# Substitutions in a minibinder against a Gemmatimonadota helix bundle

The target is a four helix bundle protein from Gemmatimonadota, and the sequence used here may be one domain of it. Its binding site is a largely helical surface where small nonpolar side chains lie among charged ones.

Target sequence: MPPTLTPDTLSDRLIDFGAAVCEAIRELPKGLVTNHLARQVIRSATSPAANYAEARSAESRRDFVHKMQVCLKELRETSLWLRFAARLGGPKAEVGALEAECQELIAVFVRSINTAKASGSQRRGATS

Starting minibinder, 83 residues: SSASKKENDLFAQMEELTPAEKRANRKKVLAQSKRILKVIEGALDYVDSLGVTSDDLKELRKDLKERRKNTKAHIKKLEKKLA

Modelled complex:
Amino acid sequence: MPPTLTPDTLSDRLIDFGAAVCEAIRELPKGLVTNHLARQVIRSATSPAANYAEARSAESRRDFVHKMQVCLKELRETSLWLRFAARLGGPKAEVGALEAECQELIAVFVRSINTAKASGSQRRGATS
Amino acid sequence: SSASKKENDLFAQMEELTPAEKRANRKKVLAQSKRILKVIEGALDYVDSLGVTSDDLKELRKDLKERRKNTKAHIKKLEKKLA
């Protein structure tokens, strides 16, 4: 049974995800196209954990939402590159599991961003 | 319900922490930031092991080094607040 989503558990999931993608990418065949893919996905997959850690230090809701949006963009890019990795000789079972986790993380960030935006709007209008 | 909304509002969860809980959170973020640094350093080692000096590889190394610098700066800020 997965733990309740908290800032702490989300950080752990993002770190584990980034590390696992980097490990899986090392198993791609070497070549011009696959080396380019490896560079793209290493960049995109390690970004969410770092940006989310900074989001946990955000001083405003607007700054938090911005950093969360960066995480979401990078996760969507990672999902794209993982689909390419599967077609370009990556370990299919491992890459498939990472793609599924990536989609779950995307859903978390979409919901969390929407909630943060809605709560901010309700707060401004909810003084009576 | 109220519990479901609060569970999904990660920023509200952070704002509602007591001073003691904020300190505990900073310790956890510090430990997690050190793990992030290890992942970035492993990525740099892998990039260096490829031995390729294309422009794309130089940009990746630059991006990863900047992320390392920012993560180290964040670690230092957390350590100062916890001192």

All structures here were modelled, and the rankings reflect computed interface quality, with no affinity measured. Each design was built on, and compared with, the best design so far. Substitutions are always in the binder, and target residues are identified as such.

## M14L/R67Q

M14, in binder helix 2, lay against target P7, R56 and F64. R67, in helix 4, hydrogen-bonded to target T46 and the R43 backbone and touched S47 and A50.

The design ranked higher, and both substitutions were carried forward. L14 kept methionine's partners, while Q67 kept the hydrogen bonds without touching S47 or A50. Leucine is less flexible, and glutamine removes positive charge near target R43, so either could have helped.

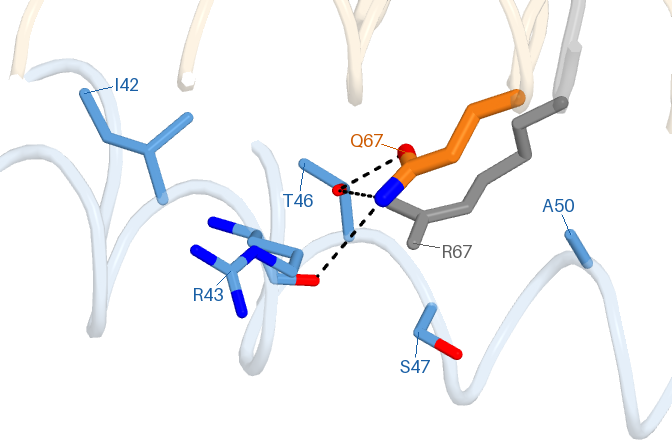
R67Q is shown with target R43, T46, S47 and A50, with the old side chain gray, the new one orange and target residues blue. The close-ups each come from a single predicted structure, whose polar contacts are dashed; the text counts only contacts that most of the models share.

## L10V/S33N

L10, in helix 2, contacted target L5, T6, P7 and S112, while S33, in helix 3, grazed target A53.

The ranking did not move, so neither substitution was kept. V10 traded leucine's partners for target F64, perhaps an even exchange, and N33 remained at the margin.

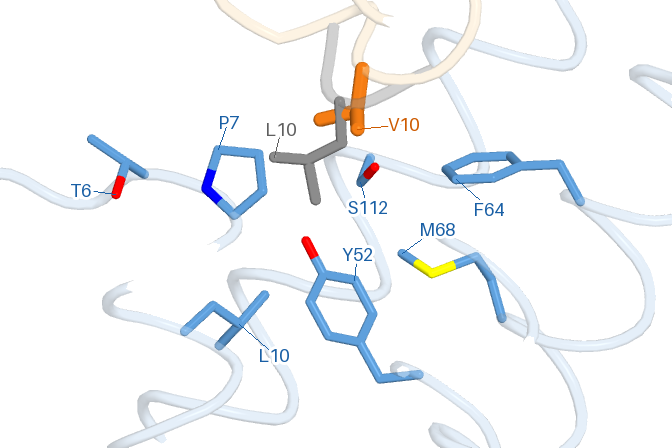
L10V is shown with target T6, P7, F64 and S112.

## L14Y/K28D

L14 sat among target P7, R56 and F64, and K28, in helix 3, brushed target D8 and R56.

This pair ranked lower and was dropped. Y14 kept only a faint contact with R56, and D28 placed a negative charge beside target D8. Lost hydrophobic packing and charge repulsion are both plausible causes.

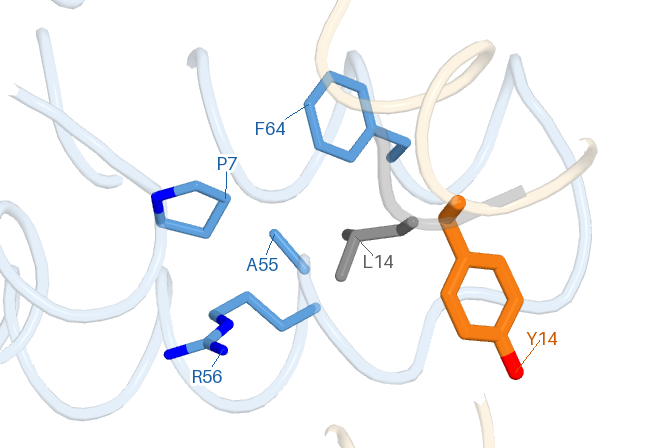
L14Y is shown with target P7, R56 and F64.

## L14W/Q32L

L14 again started against target P7, R56 and F64. Q32, in helix 3, hydrogen-bonded to target D8, D12 and R56.

The design ranked level and was set aside. W14 left P7 but spread across target R56, A58, S60, R61 and F64, hydrogen-bonding to the A58 backbone. L32 touched target S11 and I15 without hydrogen bonds. The broader tryptophan contact may have offset that loss.

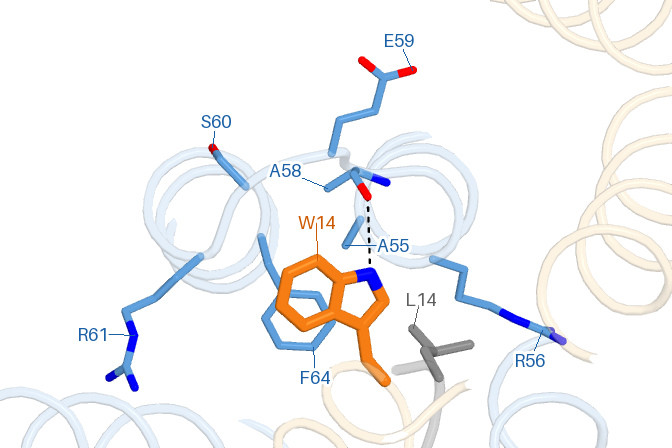
L14W is shown with target R56, A58, S60, R61 and F64.

## K5M/N8Q

In helix 1, K5 and N8 both skimmed target T115, and N8 also skimmed target S112.

The ranking was unchanged, and neither was retained. M5 found no lasting partner and Q8 only grazed T115, suggesting that these positions contribute little.

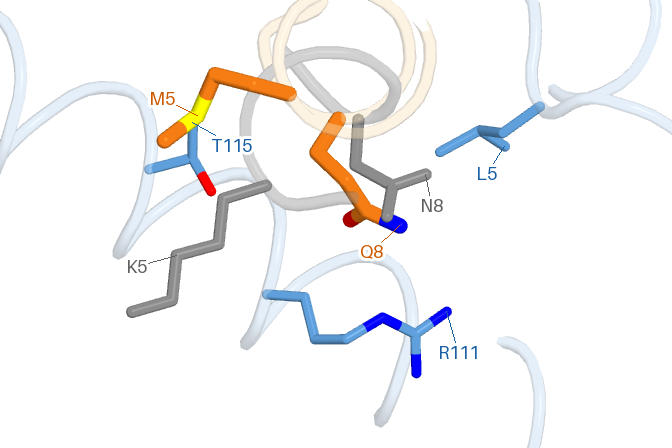
N8Q and K5M are shown with target L5, R111 and T115.

## E7V/V29Q

E7, in helix 1, lightly touched target L5. V29, in helix 3, rested against target A53 and R56.

The result ranked lower and was discarded. V7 had no consistent contact, Q29 lost A53, and binder H74 lost its contacts with target E54 and S57. A long polar side chain may suit the surface at A53 less well than valine, though E7V could also have contributed.

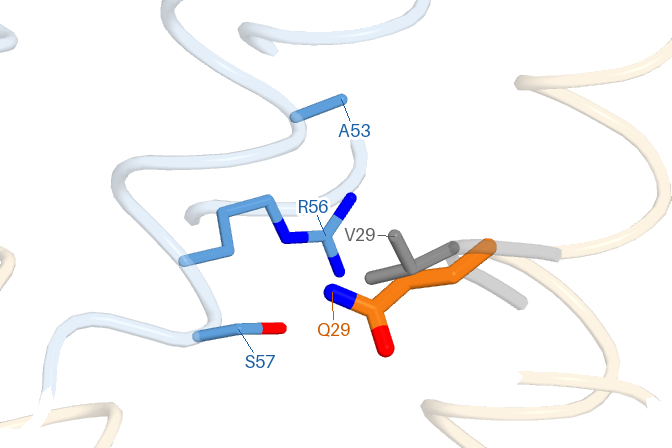
V29Q is shown with target A53, R56 and S57.

## E59Q/T71V

In helix 4, E59 formed a salt bridge with target R39, and T71 just reached target A50.

Together the substitutions ranked higher, giving a new best design so far. Q59 still lay against R39, whose salt bridge passed to binder D56. V71 remained in slight contact with A50. The new charge pairing may be more favorable, or valine may suit the nonpolar alanine better; their effects were not separated.

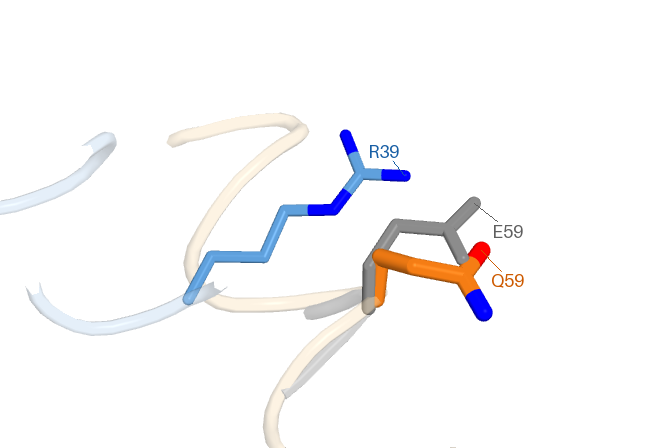
E59Q is shown with target R39.

## Q13I/R61N

Q13, in helix 2, leaned on target P7, while binder R61, in helix 4, had no persistent partner.

This design tied in rank and was not adopted. I13 kept the proline contact and N61 stayed off the interface, so little appears to have changed for the target.

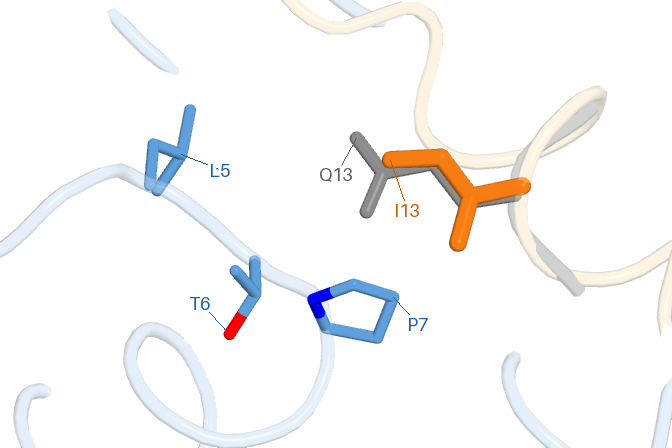
Q13I is shown with target L5, T6 and P7.

## K5A/K6R

Neither K5 nor K6, both in helix 1, held a stable contact with the target.

The ranking stayed level, and the lysines remained. A5 and R6 made no stable contacts either, consistent with this end of the binder lying outside the interface.

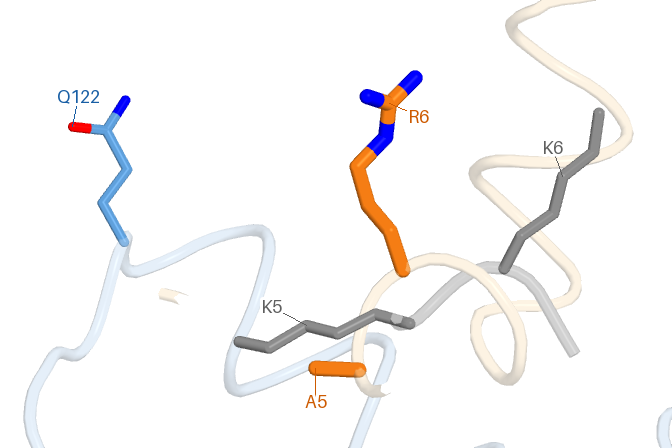
K5A and K6R are shown with target Q122.

## D56L/D63W

In helix 4, D56 touched target N35, hydrogen-bonded to H36 and formed the salt bridge with R39. D63 lay against target R43.

The design ranked far lower and was rejected. L56 still touched H36 and R39 but could form neither polar bond. W63 contacted target R43 and S47, while binder Q67 lost its backbone hydrogen bond and binder L60 and L64 lost target A38 and I42, respectively. Removing acids from this basic patch probably hurt, and tryptophan's bulk may have disturbed its neighbors.

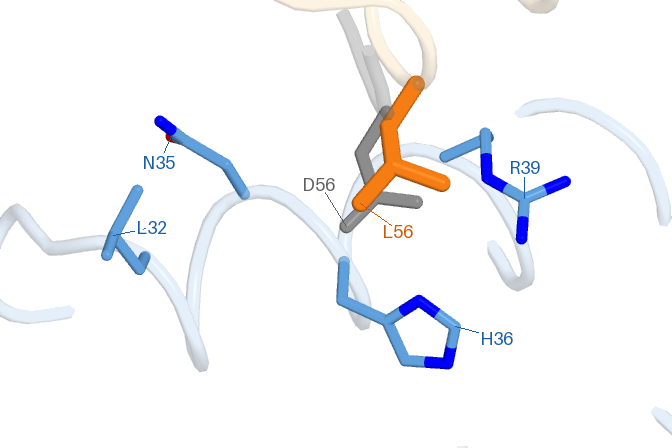
D56L is shown with target N35, H36 and R39.

## I36V/H74R

I36, in helix 3, sat against target I15, A49 and A50. H74, in helix 4, contacted target A53 and E54.

This combination ranked much lower and was abandoned. V36 lost A50, while R74 kept histidine's partners and added a salt bridge with E54. Looser packing or a poorly accommodated arginine could be involved, but these contacts hardly explain so large a drop.

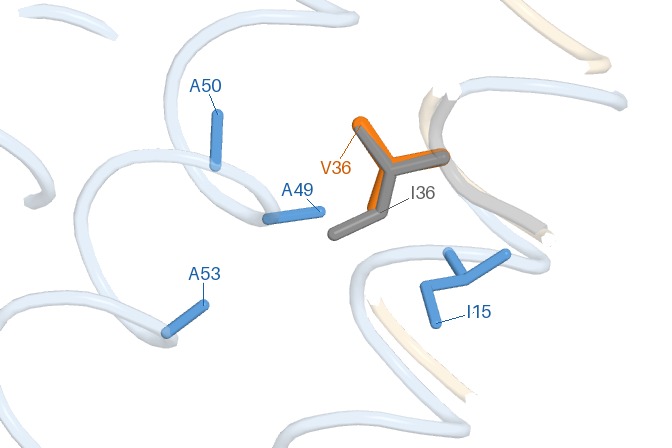
I36V is shown with target I15, A49, A50 and A53.

## E7M/K28L

E7 grazed target T4 and L5, and K28 grazed target D8 and R56.

The pair ranked lower, so both charged residues stayed. M7 and L28 made only glancing contacts. Farther away, the salt bridge with target R39 moved from binder D56 to D63, and binder L60 lost target A38. Lysine's charge may be useful near target D8, but the local contacts give no clear explanation.

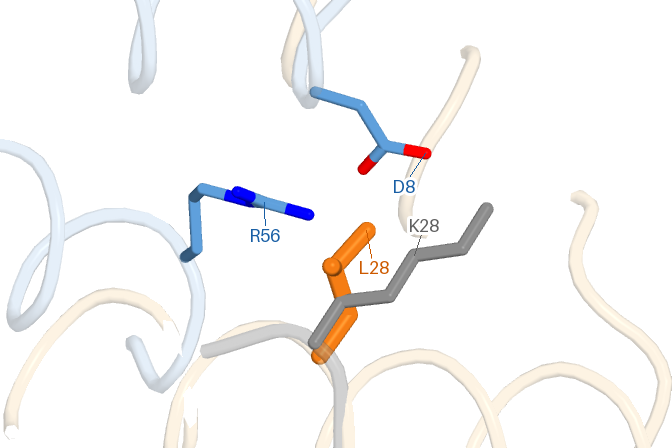
K28L is shown with target D8 and R56.

## S33V/R35K

In helix 3, S33 brushed target A53, while R35 formed salt bridges with target D12 and D16 and lay along I15.

A lower ranking followed, and neither substitution was kept. K35 retained I15 but lost the salt bridges. V33 remained marginal, and binder V29 lost A53. Arginine's broad guanidinium group probably spans the aspartates better than lysine's amine, although S33V may share responsibility.

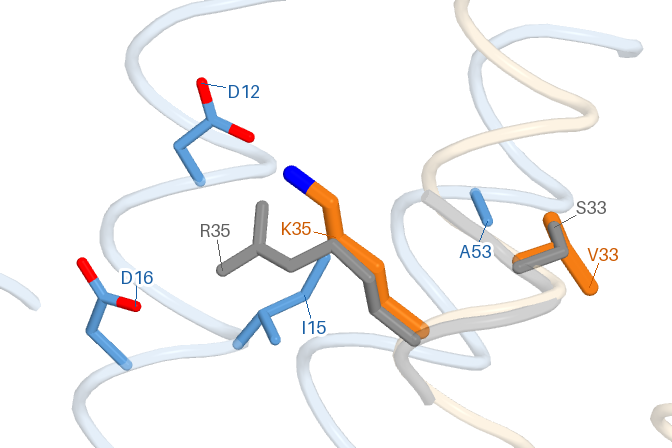
R35K and S33V are shown with target D12, I15, D16 and A53.

## E7D/F11D

E7 skimmed target T4 and L5. F11, in helix 2, lay against target S60, R61 and F64.

The design ranked on a par with the best design so far and was not retained. D7 stayed peripheral, while D11 formed a salt bridge with target R61 and touched F64 and A116. That charge pair may have compensated for the missing aromatic ring.

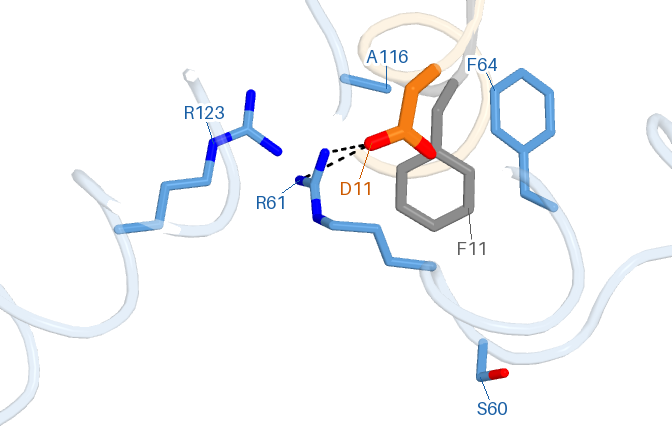
F11D is shown with target S60, R61, F64 and A116.

## D9E/V29F

D9, in the loop before helix 2, touched target T115 and hydrogen-bonded to S119. V29 rested on target A53 and R56.

The result ranked far lower and was discarded. E9 kept its contacts, adding target A116 and a salt bridge with R61, and F29 kept valine's partners. However, distant binder D56 lost target N35 and H36. The large ring may have shifted the binder, though neither substitution was tested alone.

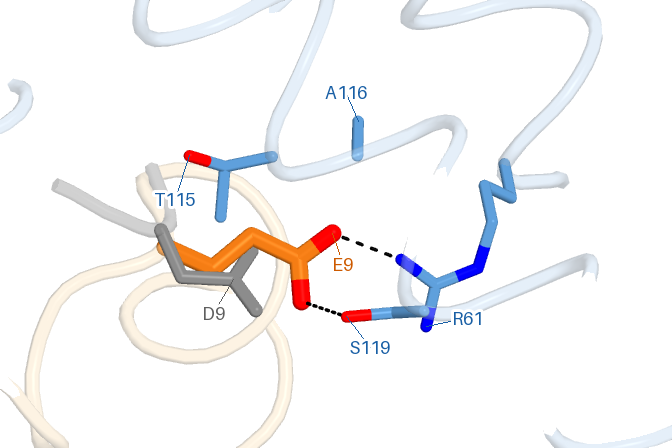
D9E is shown with target R61, T115, A116 and S119.

## E15D/I36V

E15, in helix 2, formed a salt bridge with target R61, and I36 contacted target I15, A49 and A50.

The ranking held steady, and the pair was not adopted. The shorter D15 lost the salt bridge, which therefore seems dispensable. V36 kept all of isoleucine's partners this time. Valine can apparently fit here, pointing to H74R, or its combination with I36V, as the cause of the earlier drop.

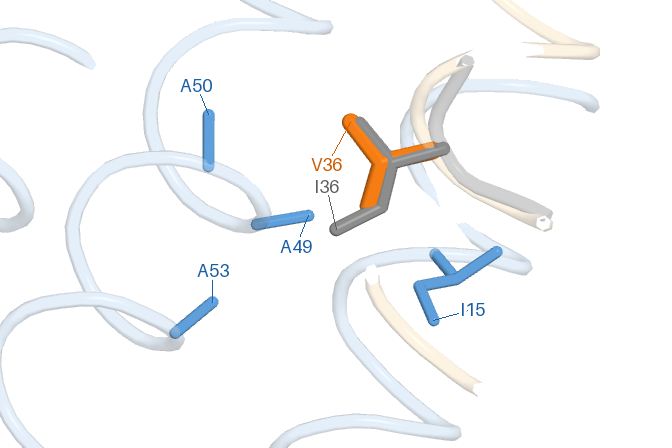
I36V is shown with target I15, A49, A50 and A53.

## Q13Y/Q67N

Q13 leaned on target P7, and Q67 hydrogen-bonded to target T46 and the R43 backbone.

This design ranked lower and was dropped. Y13 kept P7, but N67 lost the hydrogen bonds and only grazed T46. Asparagine is probably too short to reach as glutamine and arginine did. Binder L14 also lost target F64, so tyrosine may have played a part.

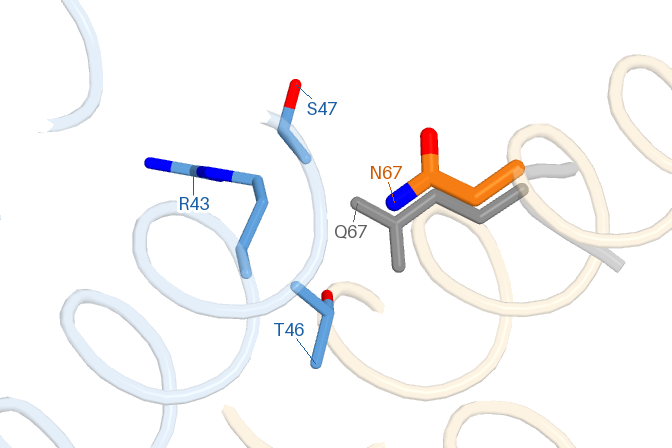
Q67N is shown with target R43, T46 and S47.

## What the target wants from a binder

The best design overall carried M14L/E59Q/R67Q/T71V. It ranked far higher than the starting binder, and its interface was predicted with confidence.

Final sequence: SSASKKENDLFAQLEELTPAEKRANRKKVLAQSKRILKVIEGALDYVDSLGVTSDDLKQLRKDLKEQRKNVKAHIKKLEKKLA

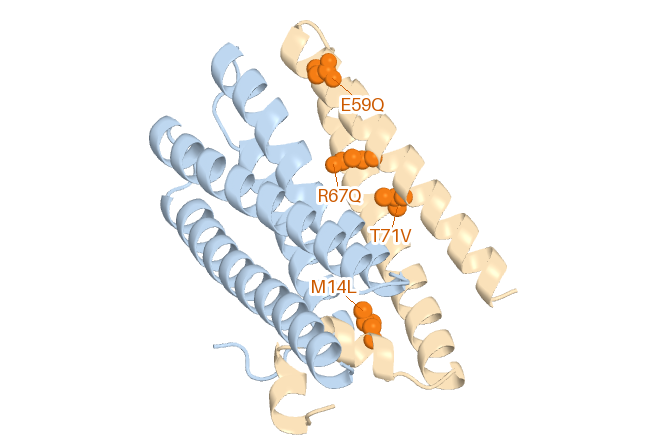
The final complex is shown with the target pale blue, the binder pale orange and the side chains that differ from the start as orange spheres.

Because substitutions came in pairs, individual preferences remain inferences. On helix 2, the predictions favor hydrophobic contact with target P7 and F64, supplied by binder L10, F11 and L14. On helix 3, they favor compact nonpolar residues at 29 and 36 against the target's alanines, and arginine at 35 facing target D12 and D16. Binder Q32 adds hydrogen bonds, though a design without them ranked level.

On helix 4, they favor aspartate at 56 beside target H36 and R39, with binder L60 and L64 against target I42. Position 67 appears to need a polar side chain long enough to reach target T46 and the R43 backbone, and the best design paired glutamine there with Q59 and V71.

The predictions argue against glutamine or phenylalanine at 29, an acid at 28 beside target D8, arginine at 74, and hydrophobic replacements for D56 and D63 together. New salt bridges did not ensure a higher ranking, and substitutions at binder positions 5, 6 and 8 brought no predicted gain.